Sequence changes in a minibinder against human erythropoietin

Target, human erythropoietin: APPRLICDSRVLERYLLEAKEAENITTGCAEHCSLNENITVPDTKVNFYAWKRMEVGQQAVEVWQGLALLSEAVLRGQALLVNSSQPWEPLQLHVDKAVSGLRSLTTLLRALGAQKEAISPPDAASAAPLRTITADTFRKLFRVYSNFLRGKLKLYTGEACRTGDR

Starting binder: SVKELIEKLQKVEEFKDYIDEDDTPQDLVDTLEFLLHEYKGNESKKEARKIAREAIRELKKEIKKEEEEEQ

The predicted pose of the binder on its target:
Amino acid sequence: APPRLICDSRVLERYLLEAKEAENITTGCAEHCSLNENITVPDTKVNFYAWKRMEVGQQAVEVWQGLALLSEAVLRGQALLVNSSQPWEPLQLHVDKAVSGLRSLTTLLRALGAQKEAISPPDAASAAPLRTITADTFRKLFRVYSNFLRGKLKLYTGEACRTGDR
Amino acid sequence: SVKELIEKLQKVEEFKDYIDEDDTPQDLVDTLEFLLHEYKGNESKKEARKIAREAIRELKKEIKKEEEEEQ
């Protein structure tokens, strides 16, 4: 099998495009795109030089914790739409795409970790505290998703893929 | 000002997807340094890299100035 699919830059770029499209359609839909609650999401900001000095195992923990939390957040958003009396179809479509995308990314990262050794999904009990922020709109939720992909995920997979194939 | 800089940076096509209205000066430095890495060696992004470097310099001066005033 080609378990290094996440290392093909076109794979991540596709998910980034989907996330950006979702963000774009929610920019103009204020009331339809409110979550009506505060959802906890991972902090996606990256100090590049601090990240580069971090051990790869710590990078992996940050990525897996962030991915898990973001996946839960998007699923919560999806559930809120199911309970809506007037769902907006483009929003529902893009939320469904995000759920599917995060599930696929999780699978691809597991395949990468299984090949390279000790980088595995962290158990909740062993997880270090994750820095979090809140989202109260679907636009913010999708922006967090796209920023996670462009930042921590891209940095981690770029490093992991490079060391594995050099 | 930082707010005016955020508005200026949000108009740059290469940065607008990465900059939030409530970003702190340190958030902006982190974002711009990340983008300099992403655009390294890309000739079509030369002007964006120049803008990012200038903005980082300005932001770091503001961060240092505030730290000195609080001490």
């Amino acid at each position: 099998a080609p378990p290094r699919l996440i290392c093909d830059s076109r794979v991540l770029e596709r998910y980034l495009l989907e996330a950006k499209e979702a963000e774009n359609i929610t920019t103009g839909c204020a009331e339809h795109c409110s979550l009506n609650e505060n959802i906890t999401v991972p902090d996606t900001k990256v100090n590049f030089y601090a990240w580069k000095r971090m051990e790869v195992g710590q990078q992996a923990v940050e990525v897996w914790q962030g991915l898990a939390l973001l996946s839960e957040a998007v699923l919560r958003g999806q559930a809120l739409l199911v309970n809506s009396s007037q769902p907006w179809e483009p929003l529902q479509l893009h939320v469904d795409k995000a759920v599917s995308g995060l599930r696929s990314l999780t699978t691809l990262l597991r395949a990468l970790g299984a090949q390279k050794e000790a980088i595995s999904p962290p158990d909740a009990a062993s997880a270090a505290p994750l820095r979090t922020i809140t989202a109260d709109t679907f636009r913010k939720l999708f922006r967090v998703y796209s920023n996670f992909l462009r930042g921590k995920l891209k940095l981690y997979t770029g490093e992991a893929c490079r060391t594995g194939d050099r | 000002s930082v707010k005016e800089l955020i508005e200026k940076l949000q108009k740059v096509e290469e940065f607008k997807d990465y900059i939030d209205e409530d970003d702190t000066p340190q958030d902006l430095v982190d974002t711009l340094e990340f983008l300099l890495h992403e655009y390294k060696g890309n000739e079509s992004k030369k002007e964006a890299r120049k803008i990012a470097r200038e903005a980082i310099r300005e932001l770091k001066k503001e961060i240092k100035k505030e730290e000195e005033e609080e001490q």

All structures and effects of mutations were inferred from computational prediction rather than measured.

1. Comparing binder mutations p.Asp20Tyr/p.His37Asn with the starting design, predicted binding favored the start. A loop carboxylate became aromatic and a helix 3 histidine became an amide. Neither binder could be placed reliably on the target, so contacts offered no explanation.

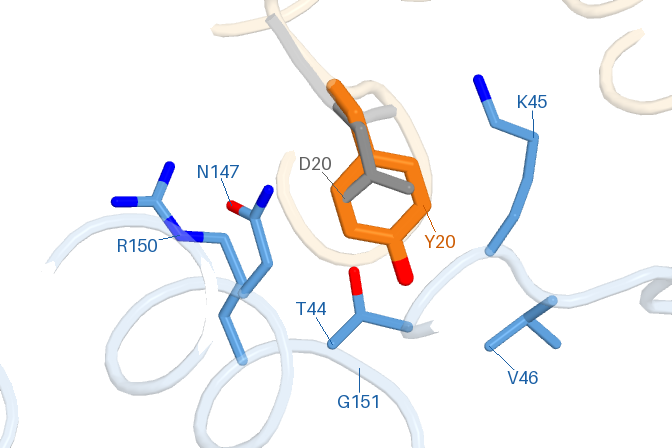
Binder p.Asp20Tyr near target Lys45, Asn147 and Arg150, with the old binder laid onto the new pose (old side chain gray, new orange, target residues blue). Dashes in these pictures mark polar contacts in a single prediction; the description keeps to bonds found in a majority of the models.

2. Predicted affinity after p.Asp23Tyr/p.Gln26Thr/p.His37Trp stood below that of the start. Aromatic rings entered the loop and helix 3, and a helical glutamine gave way to branched threonine. The binding mode remained uncertain, and the mutations were dropped.

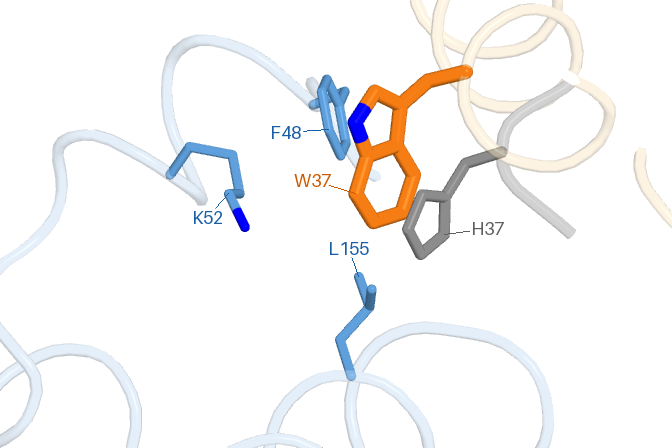
Binder p.His37Trp with target Phe48, Lys52 and Leu155.

3. The p.Tyr18Gln/p.Ile19Trp/p.Asp23Arg variant was modelled as binding less tightly than the start, which remained the working design. It removed a ring from helix 2, added one to the following loop and reversed a loop charge. Again there were no dependable contacts to interpret.

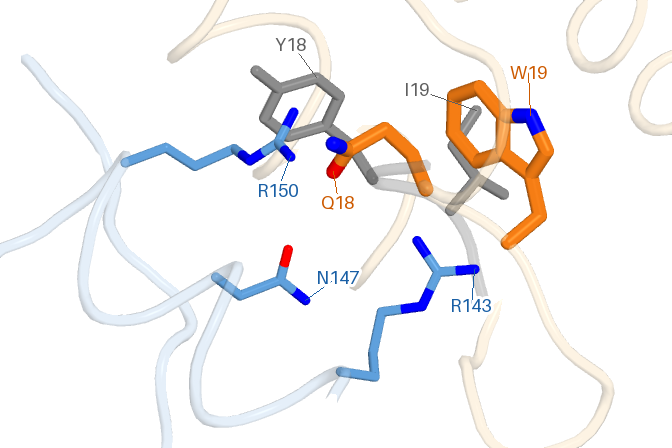
Binder p.Tyr18Gln/p.Ile19Trp with target Arg143, Asn147 and Arg150.

4. The p.Tyr18Trp/p.Asp30His/p.Asn42Asp variant was predicted to bind far more strongly and became the working design. A well-defined complex emerged. Binder Trp18, in helix 2, lay against target Asn147 and Arg150 and made a backbone hydrogen bond to target Lys45. Binder His30, in helix 3, rested against and hydrogen-bonded to target Asn47, while the new loop aspartate had no stable partner. The broad indole and the imidazole plausibly supplied two anchors, although neither was tested alone.

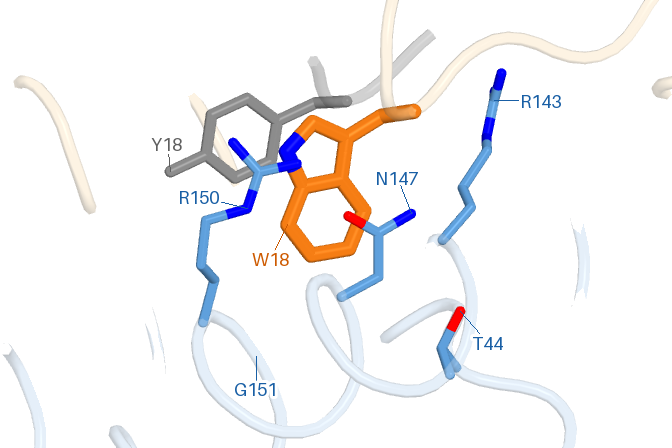
Binder p.Tyr18Trp with target Thr44, Asn147, Arg150 and Gly151.

5. With p.Asp20Glu/p.Glu38Met, binding was expected to improve, and both mutations were kept. In the binder loop, Asp20 had formed salt bridges with target Lys45, Lys140 and Arg143; the longer glutamate retained only Lys140. Binder Met38, in helix 3, gave up a salt bridge to target Lys154 and merely grazed target Arg150. Binder Asp17 gained a salt bridge to target Arg143, while binder Lys16 and Asp17 lost backbone hydrogen bonds to it. These exchanges did not readily explain the gain.

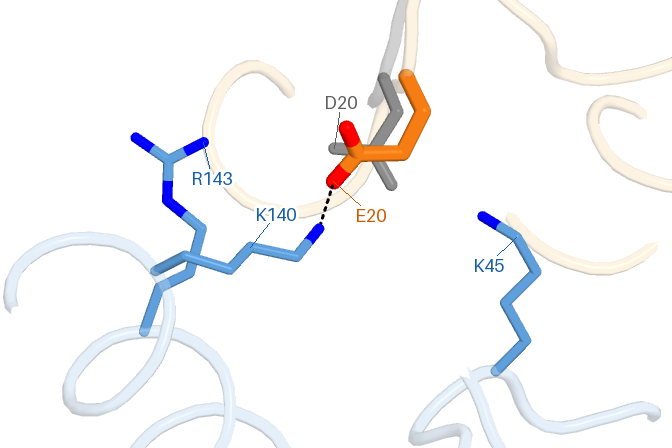
Binder p.Asp20Glu with target Lys45, Lys140 and Arg143.

6. The p.Leu5Lys/p.Asp17Ser/p.His37Lys mutations were predicted to disfavor complex formation and were discarded. Binder Asp17, in helix 2, had paired with target Lys20, Arg143 and Arg150, despite lying near target Glu23. Serine hydrogen-bonded to target Asn147 and Arg150 but could not form salt bridges, a possible cause of the decline. Binder Lys37 touched target Tyr49 as well as Phe48, binder Phe34 lost contact with target Leu155, and binder position 5 had no steady partner.

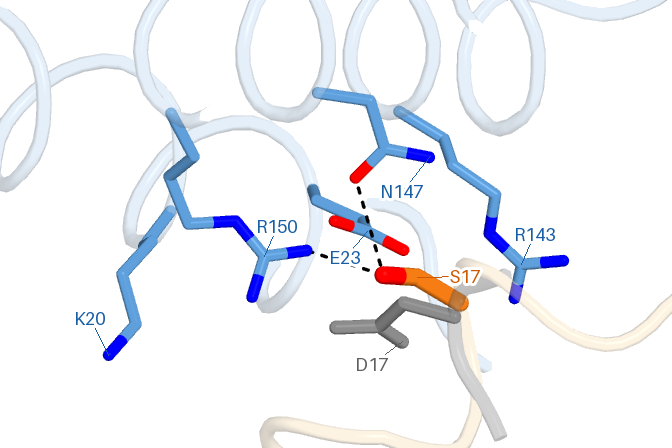
Binder p.Asp17Ser with target Lys20, Glu23, Arg143, Asn147 and Arg150.

7. Between p.Thr31Val/p.Arg49Lys and the working design, the latter held a slight advantage in predicted binding and was retained. In binder helix 3, Val31 sat against target Lys45, which threonine had only brushed; binder position 49 made no lasting contact either way. Closer nonpolar contact thus brought no net benefit in this pair.

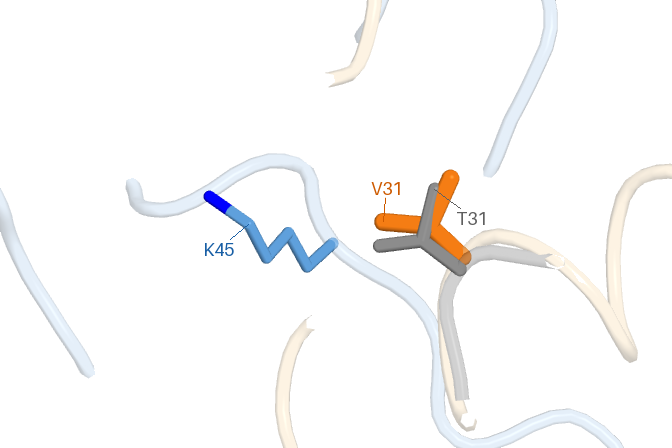
Binder p.Thr31Val with target Lys45.

8. Computed affinity after p.Asp17Gly/p.His30Asn/p.Met38Tyr fell below that of the working design, which stayed unchanged. Binder Gly17 kept the backbone hydrogen bond to target Asn147 but lost the salt bridges, and binder Asn30 touched target Asn47 without hydrogen bonding. Binder Tyr38 settled against target Arg150 and Lys154. The polar losses, perhaps with glycine's tendency to loosen helices, may have outweighed the new contacts.

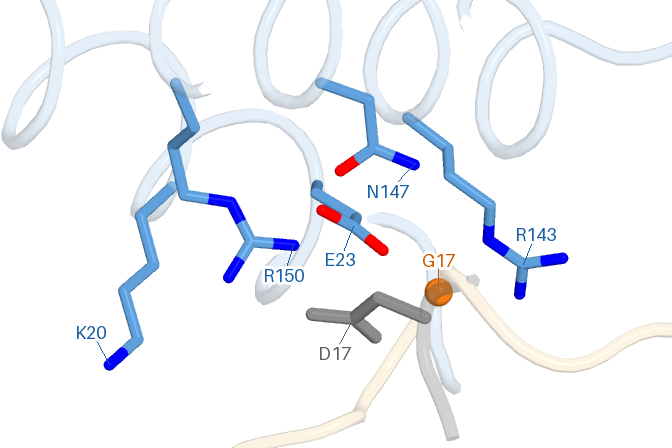
Binder p.Asp17Gly with target Lys20, Glu23, Arg143, Asn147 and Arg150.

9. The p.His30Asp/p.Phe34Trp/p.Lys64Glu variant was modelled as binding far less tightly and was rejected. Binder His30 had engaged target Asn47, and binder Phe34, in helix 3, had covered the nonpolar patch of target Val46, Gly151 and Leu155; binder Lys64 lay outside the interface. No reliable complex remained. Tryptophan may have been too bulky, or aspartate a poor substitute for the imidazole.

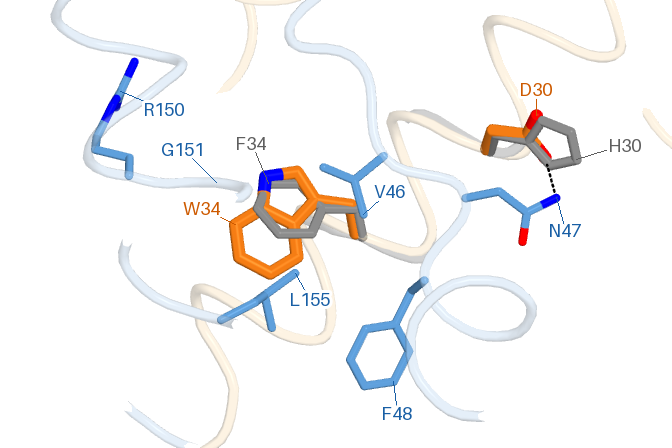
Binder p.His30Asp/p.Phe34Trp with target Val46, Asn47, Gly151 and Leu155.

10. The p.Gln10Met/p.Lys11Glu/p.Glu13Pro variant was predicted to bind more strongly and became the working design. None of these positions, in helices 1 and 2, steadily touched the target before or after. Nearby, binder Lys16 and Asp17 regained backbone hydrogen bonds to target Arg143, and the aspartate traded its salt bridge with that residue for packing against target Arg150. Proline restricts the backbone and might have adjusted helix 2, but its contribution was not isolated.

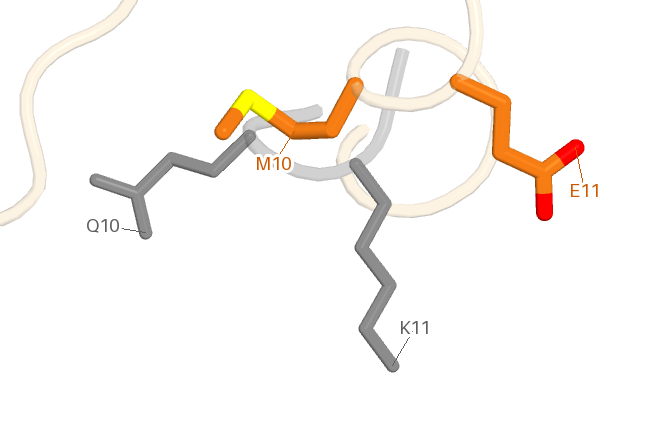
Binder p.Gln10Met/p.Lys11Glu, with no target residue close enough to be drawn.

11. With p.Trp18Gln/p.His37Ile, binding was expected to be severely compromised, and neither mutation was kept. Binder Trp18 had spanned target Thr44, Asn147, Arg150 and Gly151, and binder His37 had leaned on target Phe48. The variant had no dependable placement, suggesting that one or both rings provided a flat surface that the replacements could not.

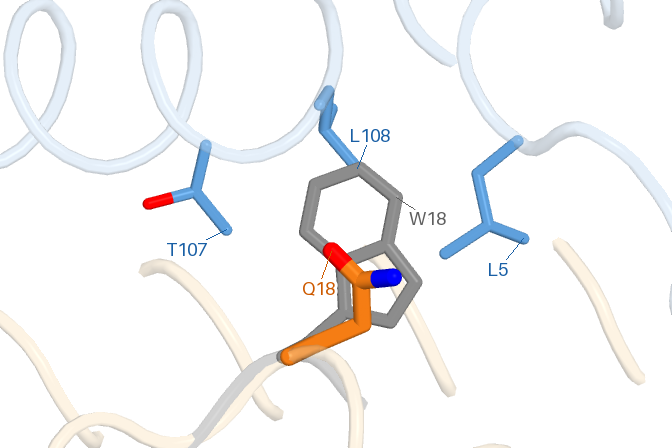
Binder p.Trp18Gln with target Leu5, Thr107 and Leu108, the old binder laid onto the new pose.

12. The p.Asp17Glu/p.Asp27Glu/p.Glu33Val mutations strongly disfavored complex formation in the prediction and were dropped. Binder Asp17 had bridged target Lys20 and Arg150, while Asp27 and Glu33 of binder helix 3 had met target Lys45 and Tyr49, respectively. The new contacts could not be trusted. Both lengthened acids kept their charge, so altered reach or the new valine may have been responsible.

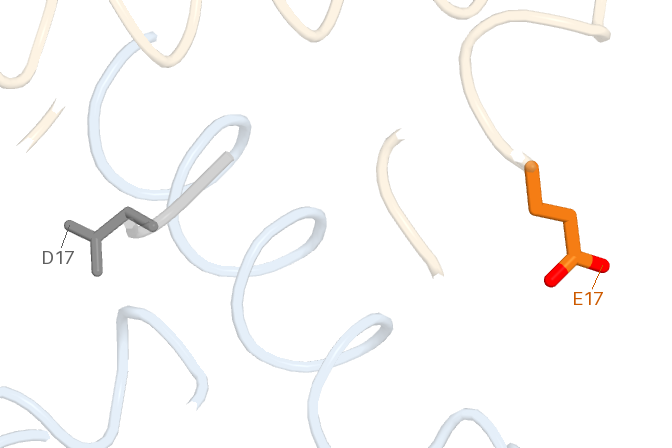
Binder p.Asp17Glu, the old binder laid onto the new pose, with no target residue within drawing range.

13. Against p.Glu20Asp/p.Glu33Tyr/p.Phe34Val, the working design had a large advantage in predicted binding and was retained. Binder Glu20 had paired with target Lys140 and Arg143, but the variant's position was unresolved. Valine may have been too small for the nonpolar patch beneath binder Phe34, or tyrosine ill suited beside target Tyr49. Binder Asp20 had allowed a defined complex in step 4, making it a less likely sole cause.

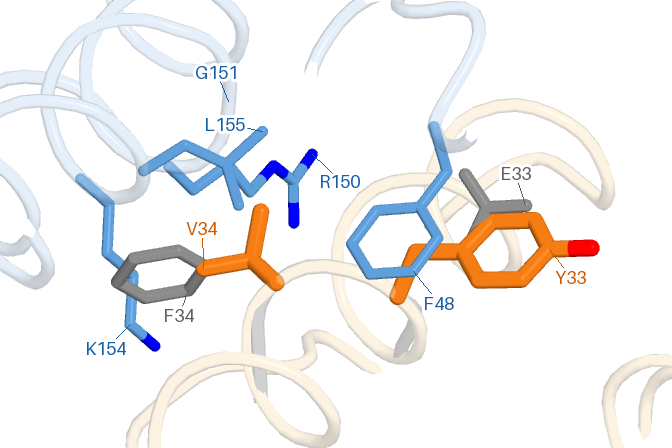
Binder p.Glu33Tyr/p.Phe34Val with target Phe48, Gly151 and Leu155, the old binder laid onto the new pose.

14. The p.Lys16Asp/p.Trp18Ser/p.His30Ser variant was computed to bind much less tightly and was discarded. The binder shifted: its Ser18 only skimmed target Lys45, its residues 16 and 17 lost backbone hydrogen bonds to target Arg143, and its Asp17 exchanged target Lys20 for Arg143 as an ionic partner. Binder Ser30 hydrogen-bonded to target Asn47 and the Phe48 backbone, which apparently could not offset the missing rings and other losses.

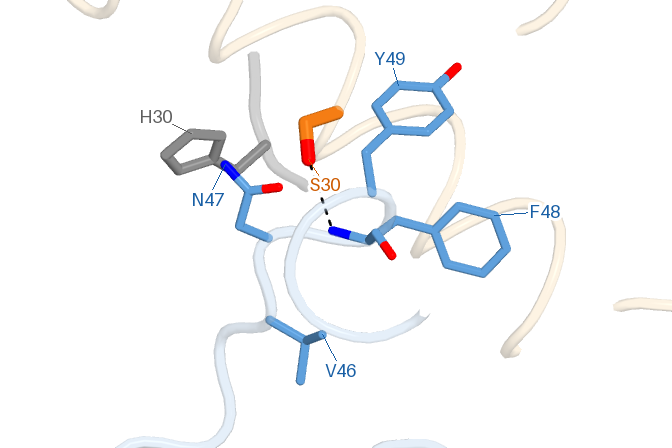
Binder p.His30Ser with target Val46, Asn47, Phe48 and Tyr49.

15. The p.Pro13Glu/p.Trp18Glu/p.His30Asp variant was predicted to bind far less strongly and was rejected. Carboxylates replaced the noncontacting proline and the rings that had met target Asn147, Arg150 and Asn47, leaving no credible binding mode. Even on this basic surface, negative charge seemed no substitute for ring packing.

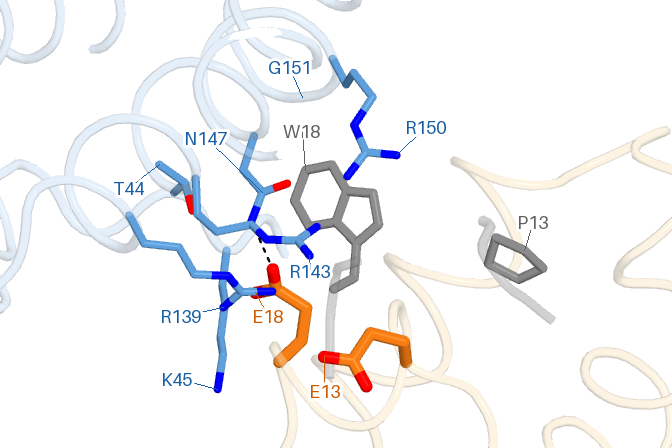
Binder p.Pro13Glu/p.Trp18Glu with target Lys45, Arg139, Arg143 and Arg150.

16. With p.Trp18Tyr/p.Glu20Asp/p.Glu33Asp, binding was expected to be greatly weakened, and the working design stood. The variant could not be positioned with confidence. Tyrosine may have covered less of the target surface around Asn147 and Arg150, and the shorter acids may have fitted less well beside target Lys140 and Tyr49; these effects were inseparable.

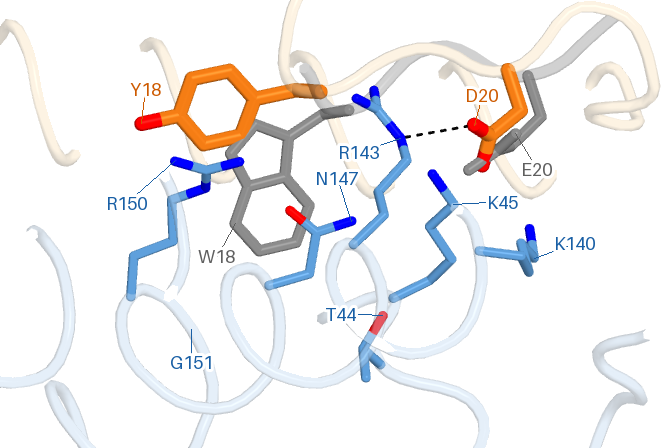
Binder p.Trp18Tyr/p.Glu20Asp with target Lys140, Arg143, Asn147 and Arg150.

The best design combined the mutations of steps 4, 5 and 10. It had a confidently modelled interface and was predicted to bind far better than the start.

Final binder: SVKELIEKLMEVPEFKDWIEEDDTPQDLVHTLEFLLHMYKGDESKKEARKIAREAIRELKKEIKKEEEEEQ

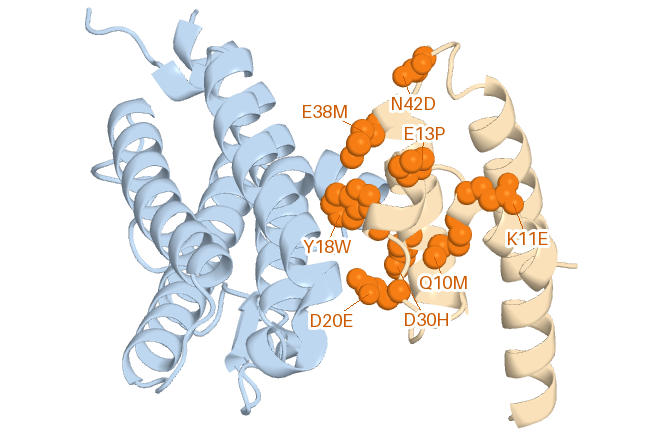
The final complex, with erythropoietin pale blue, the binder pale orange and side chains differing from the start as orange spheres.

Overall, the predictions favored ring-shaped side chains flanked by acids. Binder position 18 suited a large aromatic, tryptophan, over target Thr44, Asn147, Arg150 and Gly151. Binder helix 3 offered hydrogen-bonding His30 to target Asn47, nonpolar Phe34 to target Val46, Gly151 and Leu155, and His37 to target Phe48; its Asp27 and Glu33 rested against target Lys45 and Tyr49. Binder carboxylates complemented the basic surface: Asp17 met target Lys20 and Arg150, Glu20 met target Lys140 and Arg143, and Asp23 met target Lys45. The backbone of binder residues 16, 17 and 19 held target Arg143.

The predictions disfavored variants that replaced binder Trp18, His30 or His37, resized Phe34, neutralized or lengthened Asp17, or altered Glu33. Because every step combined mutations, these preferences remained inferences at the level of single residues.